Student: The target is a DUF6299 domain-containing protein from an unclassified Streptomyces, possibly just one domain of it, and the binder is a 65-residue minibinder.

Target sequence: MPLRPVLGALGAAAAAVLALSTPATAAPDANLTIDQTARLSADGTVTVYGTYRCFDANGLVFVGAAISQDPSATRYGIGGTRAVCDGAYHRWHNSGTVTPNRLTPGPARVEAALVELSSHNGLPLPDIHATRHRDVVLVAD

Starting design: MDYELLILNPFLDDEKGELYIKIKIIEDDEIKYVYYKVKFKKTENGKPVILSIEKLKSLPKTYIN

Computed backbone of the complex, before any changes:
Amino acid sequence: MPLRPVLGALGAAAAAVLALSTPATAAPDANLTIDQTARLSADGTVTVYGTYRCFDANGLVFVGAAISQDPSATRYGIGGTRAVCDGAYHRWHNSGTVTPNRLTPGPARVEAALVELSSHNGLPLPDIHATRHRDVVLVAD
Amino acid sequence: MDYELLILNPFLDDEKGELYIKIKIIEDDEIKYVYYKVKFKKTENGKPVILSIEKLKSLPKTYIN
């Protein structure tokens, strides 16, 4: 009994490898960290430290930080340091003199941001790349 | 035209924040200053979204550098 099936098997279905889920291609996010230890000198100069990473920017980018020690306390701005946005990790530090000096060694809170300034019609406008806050220990020199 | 960031005072919580900013603008040997209050919202993607930029005449006196 010969078997002569079949023919008509036109199974020429191209295997469409489906749509790959390419992950959504978000640009890499900027990073910003704050070291757990900040320093307080006798003259009231505070220094805060950390790391950052950012990517090509159209304007100038800076790390800015503020420190406080009391939930209702005034925030003391601790400078603005120029950042290099080349995709590599860099260390940053900001120093500022607090006058009158109301900071003491011990627990403190640091707040930081990566901010780009770019010109729009002759006026620098800010854009925010990252923010971070952290409870730190302020250590006397 | 060149810019220097002189003061950046973040005020952050878990969802949002404000920045007070003093900027030095250097142009053709002239110097002038611009002051902003920037309100923003944090996102799960990491990059904050600016809600408003308000130009100020000066910073509040409680912000010290």
């Amino acid at each position: 009994m010969p078997l002569r099936p079949v023919l008509g098997a036109l199974g020429a279905a191209a295997a469409a490898v489906l749509a790959l889920s390419t992950p959504a291609t978000a640009a890499p996010d900027a990073n910003l960290t704050i070291d757990q230890t900040a320093r307080l000198s006798a003259d009231g100069t505070v220094t805060v430290y950390g790391t950052y990473r950012c990517f090509d920017a159209n304007g100038l980018v800076f790390v800015g930080a503020a420190i406080s020690q009391d939930p209702s306390a005034t925030r003391y701005g601790i400078g603005g340091t120029r950042a290099v946005c080349d995709g590599a990790y860099h260390r940053w530090h900001n120093s500022g003199t607090v006058t009158p000096n109301r900071l003491t060694p011990g627990p403190a809170r640091v707040e930081a941001a990566l901010v780009e300034l770019s010109s729009h019609n002759g006026l620098p406008l800010p854009d925010i790349h990252a923010t971070r806050h952290r409870d730190v220990v302020l250590v006397a020199d | 035209m060149d810019y220097e960031l002189l003061i950046l005072n973040p005020f952050l919580d878990d969802e949002k924040g404000e920045l007070y900013i003093k900027i030095k603008i250097i142009e053709d040997d002239e110097i002038k200053y611009v002051y902003y209050k920037v309100k923003f919202k944090k996102t799960e993607n990491g990059k904050p979204v600016i809600l408003s930029i308000e130009k100020l005449k000066s910073l509040p006196k409680t912000y010290i550098n």

How do they fit together?

Tutor: Every structure here is computed, and every statement about binding comes from a prediction of the interface, with nothing measured. The binder's first strand lays Y3, L5 and L8 across a target surface formed by L60, F62, G64, V115 and L117. The following loop reaches target R75, R109 and E111. Side chains from the other three strands, including I21, I23, Y36, F40 and I50, gather around the target stretch from P124 to T131. This is our working design, against which each variant is compared until one improves on it.

Student: What does F11Q do to the binder?

Tutor: The modelled interface holds level. Residue 11, in the loop after the first strand, rests against target R75 as either phenylalanine or glutamine, and binder T62 and Y63 now reach that arginine too. An aromatic ring seems unnecessary here. The working design keeps F11.

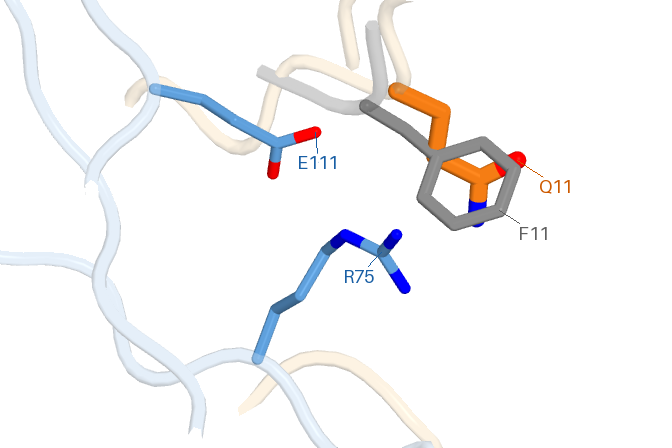
F11Q beside target R75 and E111, with the old side chain gray, the new one orange and target residues blue, as in all the close-ups. Only one of the repeated predictions is pictured each time, with dashes for its possible hydrogen bonds; the text counts only contacts that most of the models share.

Student: And I23E, in the second strand?

Tutor: That variant is expected to be a much weaker binder, so it is dropped. I23 nestles against target L117 and P124, whereas glutamate finds no lasting partner and the binder settles in a different position. Both target residues are nonpolar, so they probably offer a carboxylate nothing in return for the water it would have to shed.

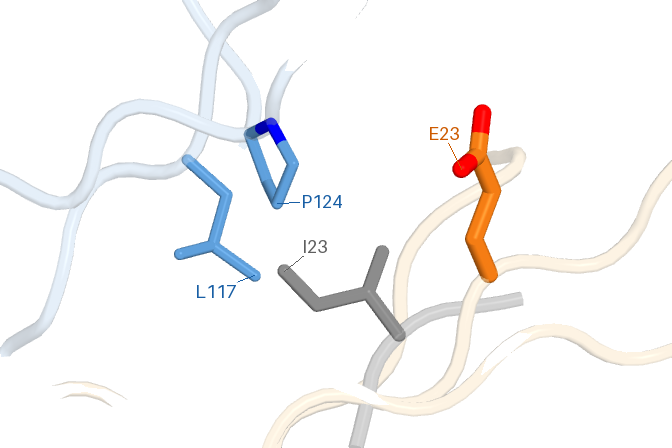
I23E with target L117 and P124.

Student: How does P10N fare?

Tutor: It makes no real difference to the modelled interface. In the binder's loop, P10 touches target A65, A66, E111 and A112. Asparagine retains only E111, but adds a backbone hydrogen bond to it, which may offset the lost packing. P10 stays.

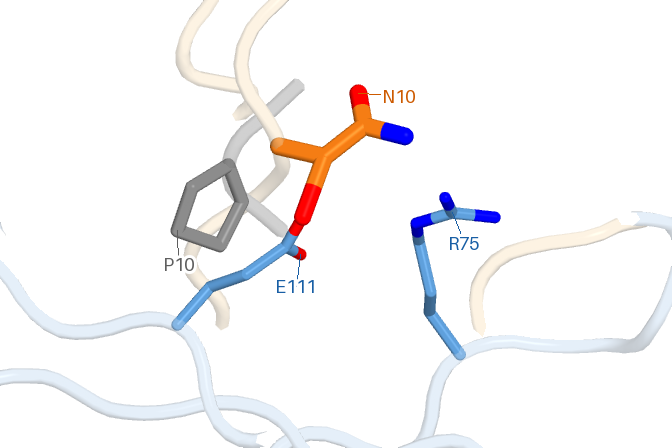
P10N near target R75 and E111, with the old binder overlaid on the new pose.

Student: What about I64K, near the C-terminus?

Tutor: Predicted binding is about the same. I64, in the binder's tail, has no consistent hold on the target, and lysine merely grazes target T74. A position so peripheral can plausibly take either a greasy or a charged side chain. The mutation is not kept.

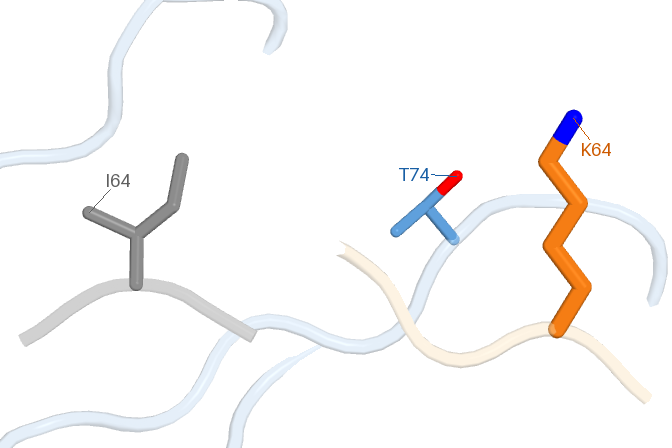
I64K and target T74, with the old binder overlaid on the new pose.

Student: Suppose the fourth strand gets I50F.

Tutor: The modelled interface deteriorates. I50 leans on target I128, and phenylalanine fails to keep that contact or find another. The salt bridge from binder K47 to target D127 also goes, although binder D14 gains a hydrogen bond to target H133. The flat ring may fit less well than a branched aliphatic group, so we retain I50.

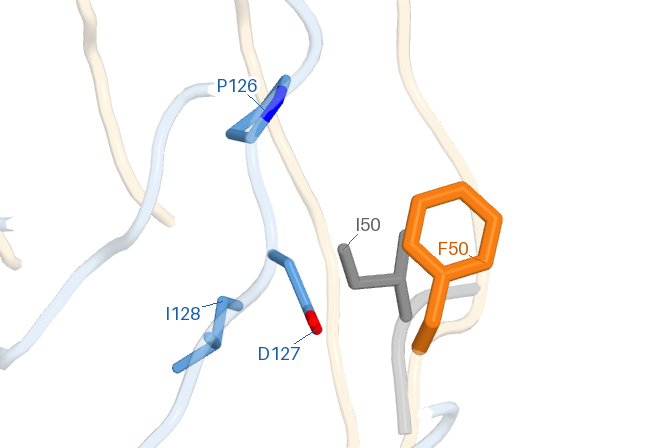
I50F alongside target P126, D127 and I128.

Student: What happens with L5Y?

Tutor: It is expected to be a weaker binder and is set aside. L5, on the first strand, lies against target F62 and L117. Tyrosine keeps F62, exchanges L117 for G64 and V115, and hydrogen-bonds to the V115 backbone. Meanwhile binder L8 loses those same two residues, G64 and V115. Tyrosine may be displacing its neighbour, and the new hydrogen bond does not make the exchange pay.

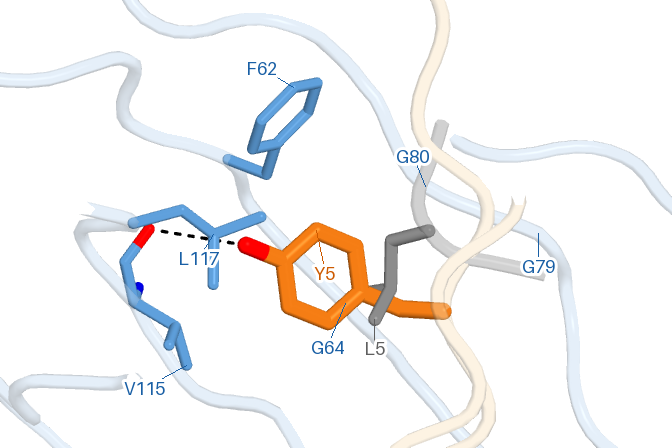
L5Y among target F62, G64, G79, G80, V115 and L117, with the old binder overlaid on the new pose.

Student: Does Y63R change anything?

Tutor: The modelled interface neither improves nor deteriorates. Y63, in the binder's tail, makes no sustained contact, and arginine only brushes target R75. Two positive charges might repel, but such a glancing encounter seems to cost little. Y63 remains.

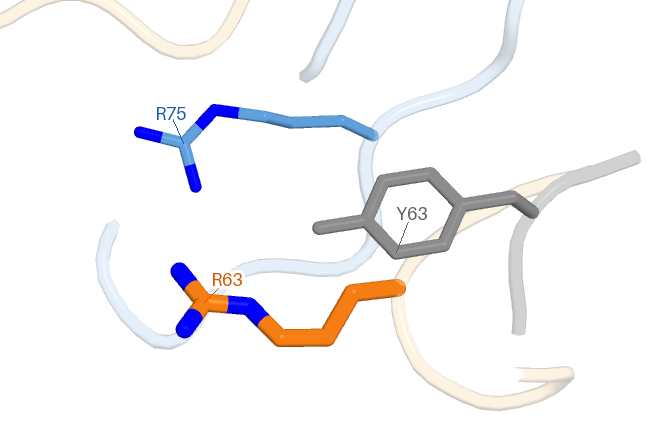
Y63R and target R75, with the old binder overlaid on the new pose.

Student: Back on the first strand, how is L8F?

Tutor: Expected binding stays roughly where it is. Leucine covers target G64 and V115, while phenylalanine lies against A66, R75, Y76 and G77 instead. Binder L5 picks up V115 and a backbone hydrogen bond with target G80, but binder P10 lets go of target E111 and A112. It looks like an even trade, and the working design keeps L8.

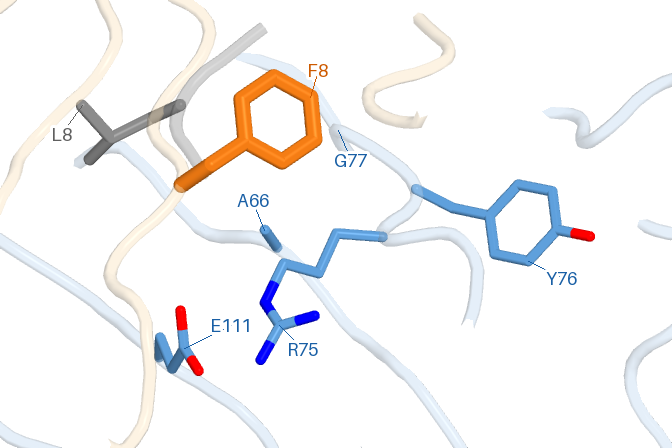
L8F with target A66, R75, Y76, G77 and E111, the old binder overlaid on the new pose.

Student: And L6A, on the same strand?

Tutor: Here the modelled interface deteriorates, so the mutation is discarded. Leucine and alanine both only skim target G79 and G80. Elsewhere, binder M1 leaves target G122 and binder I64 meets target T74. These contacts don't explain the decline. Alanine favors strands less than leucine does, which might matter, but that is conjecture.

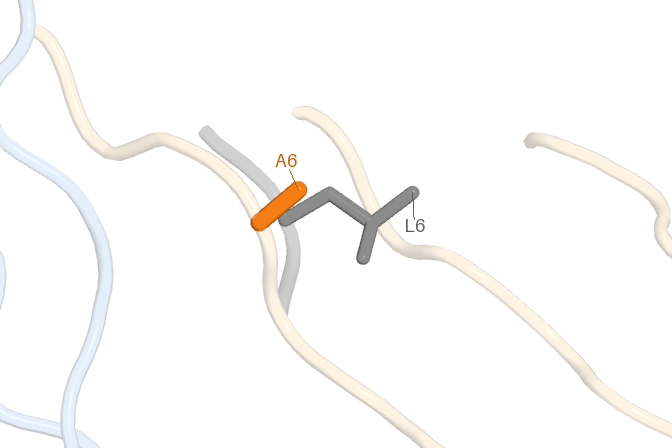
L6A, with no target residue near enough to be drawn.

Student: What does L5W give?

Tutor: A modelled interface about as good as the working design's. Tryptophan gives up leucine's contacts with target F62 and L117 and rests on G79, while binder T62 and Y63 gain target R75. Since tyrosine does harm here and the larger tryptophan does not, bulk alone cannot be the explanation. Where each ring settles may matter more. We stay with L5.

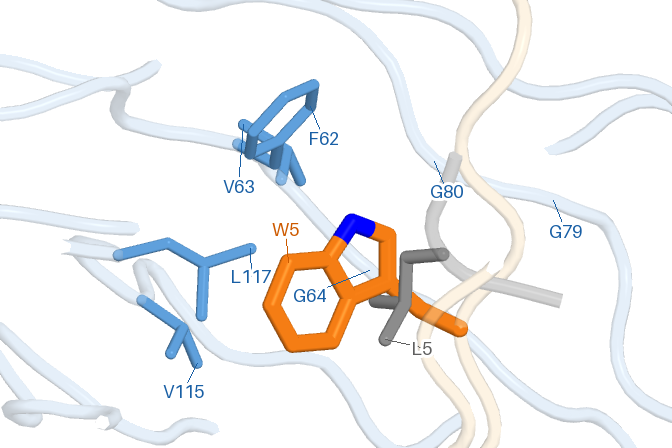
L5W among target F62, V63, G64, G79, G80, V115 and L117, with the old binder overlaid on the new pose.

Student: How about P10H?

Tutor: This variant is expected to bind about equally well, and it is not adopted. Of proline's partners, histidine keeps only target E111, and binder L12 loses its backbone hydrogen bonds to target R109 and E111. New contacts from binder T62 and Y63 to target R75 may compensate. As with asparagine, the loop seems able to manage without proline.

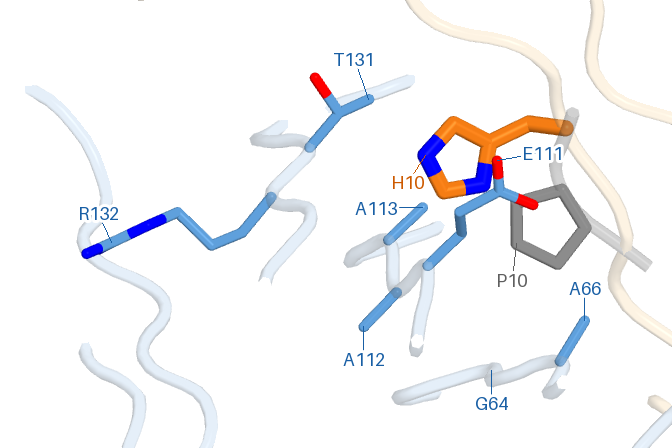
P10H with target G64, A66, E111, A112, A113, T131 and R132.

Student: What comes of I23S?

Tutor: The modelled interface deteriorates sharply. Serine holds neither target L117 nor P124. Binder I21 takes up both, but I25 loses P124 and the design is not rescued. Serine is uncharged, so the trouble with glutamate probably goes beyond charge: both remove a hydrophobic group that fills this spot. I23 stays.

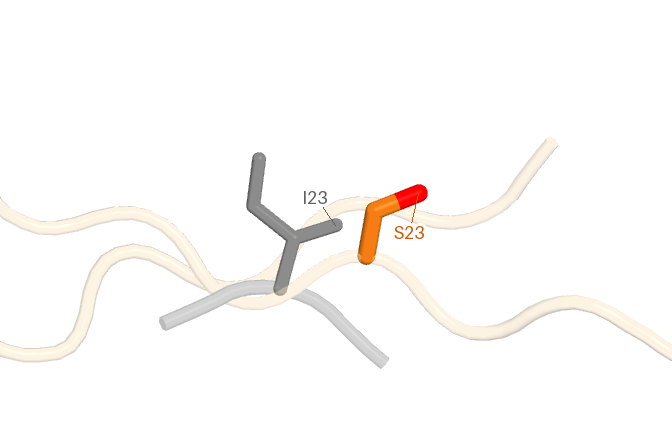
I23S, with the old binder overlaid on the new pose and no target residue near enough to be drawn.

Student: In the third strand, what is the effect of Y36F?

Tutor: Essentially none on predicted binding. Y36 lies along target P124, L125 and P126, and hydrogen-bonds to the P124 backbone. Phenylalanine lacks the hydroxyl for that bond, yet still covers L125 and P126 and reaches L123. The hydroxyl thus appears dispensable when a ring remains. We keep Y36.

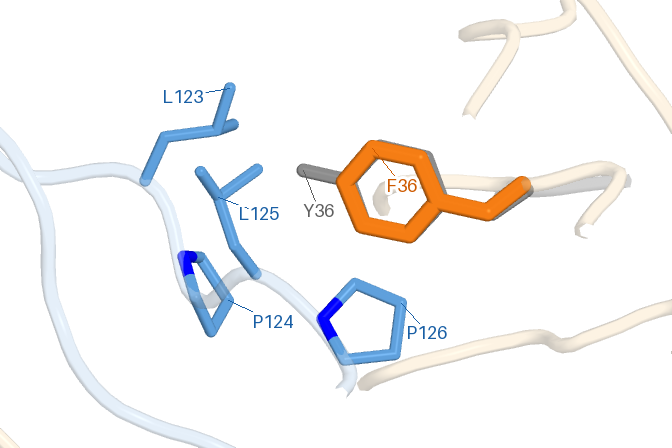
Y36F beside target L123, P124, L125 and P126.

Student: And I23R?

Tutor: A far weaker binder is expected, and I23 again stays. Arginine abandons target L117 and P124 and only grazes G122. The binder is repositioned, with F11 losing target R75. Negative, small polar and positive replacements all do badly, which suggests that this site needs nonpolar packing.

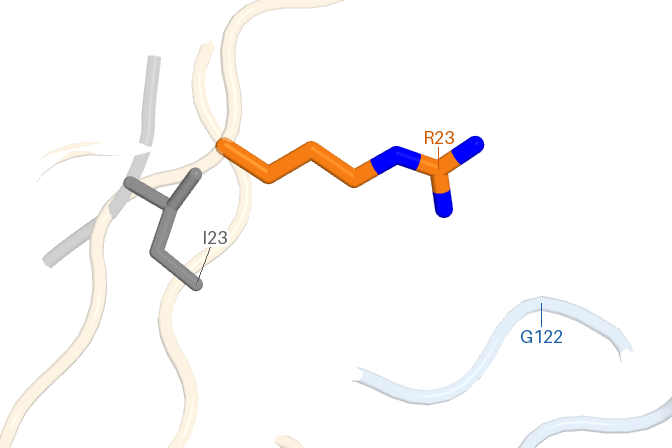
I23R and target G122, with the old binder overlaid on the new pose.

Student: What does M1Y do at the N-terminus?

Tutor: It leaves the modelled interface much as it is. Methionine touches target G122, whereas tyrosine has no stable partner. Other contacts reshuffle, with binder V34 meeting target L123 and binder K47 losing its salt bridge to target D127. The terminal contact probably contributes little, and the mutation is not taken up.

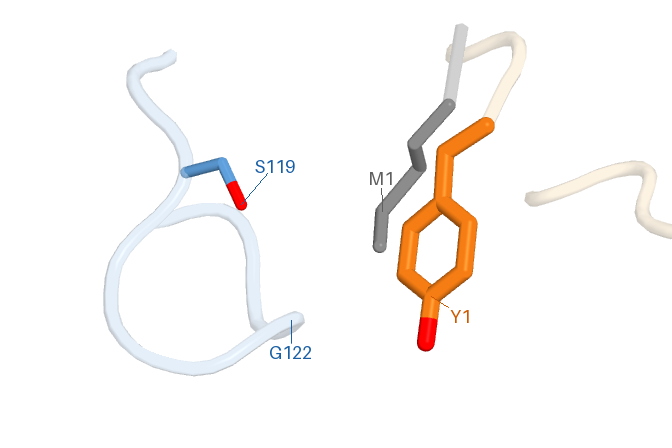
M1Y near target S119 and G122.

Student: How does L12F compare?

Tutor: It comes out about even in predicted binding. L12, in the binder's loop, makes backbone hydrogen bonds to target R109 and E111 while its side chain meets E111, T131 and R132. Phenylalanine preserves all of this and extends to H133. There seems to be room for a ring but no reward for it, so L12 is retained.

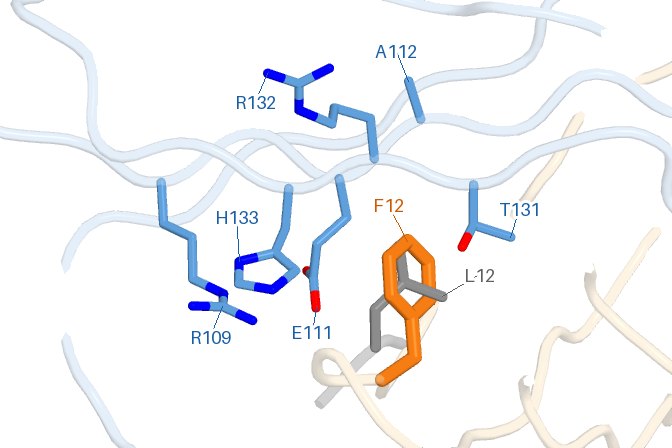
L12F with target R109, E111, A112, T131, R132 and H133.

Student: What about L6E?

Tutor: The modelled interface improves, and this variant becomes the working design. Where leucine only skims target G79 and G80, glutamate settles against G79. The first strand's contacts also rearrange: binder I7 engages target G64 and A65, L5 gains V115, and L8 gives up G64 and V115. No salt bridge appears for E6, so the gain may come from how the strand is seated. Alanine brings no such I7 contacts, and simply removing leucine is evidently not enough.

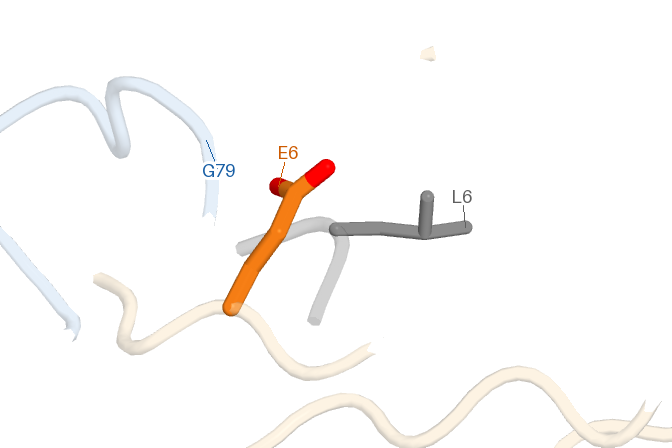
L6E and target G79, with the old binder overlaid on the new pose.

Student: With E6 in place, what does L12I do?

Tutor: It is expected to be a stronger binder, and I12 joins E6 in the working design. Leucine here touches target E111 and H133, while isoleucine touches E111 and T131. The backbone hydrogen bonds to target R109 and E111 persist. Such a modest exchange doesn't clearly explain the gain. Isoleucine branches close to the backbone and might steady the loop for those bonds, a feature both leucine and phenylalanine lack.

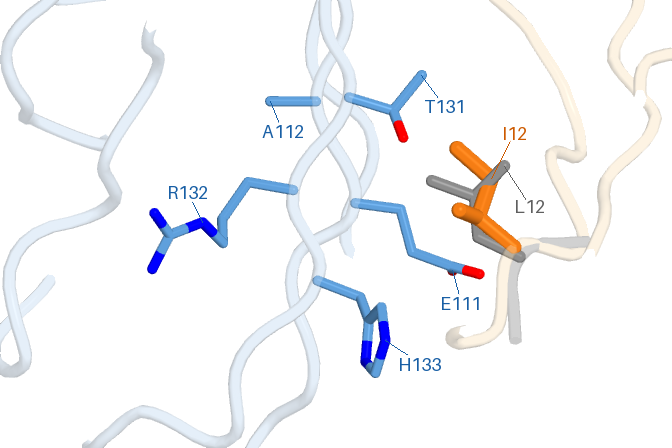
L12I with target E111, A112, T131, R132 and H133.

Student: Which design is best overall?

Tutor: The one carrying L6E and L12I. Its modelled interface is greatly improved over the start and is predicted with confidence.

Final design: MDYELEILNPFIDDEKGELYIKIKIIEDDEIKYVYYKVKFKKTENGKPVILSIEKLKSLPKTYIN

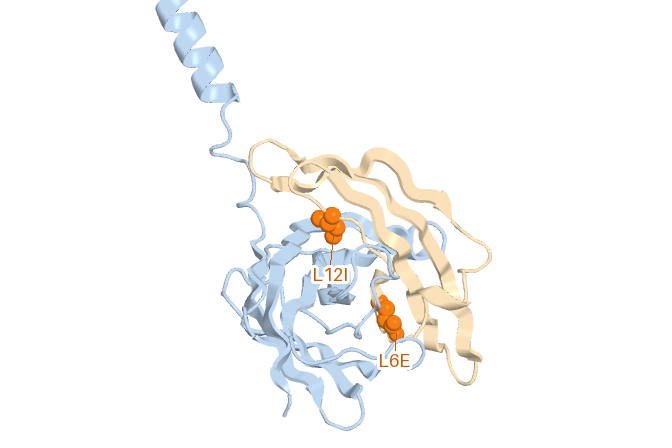
The final complex, with the target pale blue, the binder pale orange and the side chains that differ from the start as orange spheres.

Student: So what does this target want from a binder?

Tutor: The predictions favor a hydrophobic side chain at binder position 23, where isoleucine meets target L117 and P124. Around it, Y3, L5 and I7 cover the target surface of L60, F62, G64 and V115. A ring at 36, with or without a hydroxyl, lies along target L125 and P126, and isoleucine is preferred to phenylalanine at 50, near target D127 and I128. They also favor glutamate at 6, beside target G79, and isoleucine at 12, with its backbone bonded to target R109 and E111.

Binder positions 1, 8, 10, 11, 63 and 64 tolerate the substitutions tried, without predicted gain. The predictions argue against tyrosine at 5, alanine at 6 and, above all, a polar or charged residue at 23.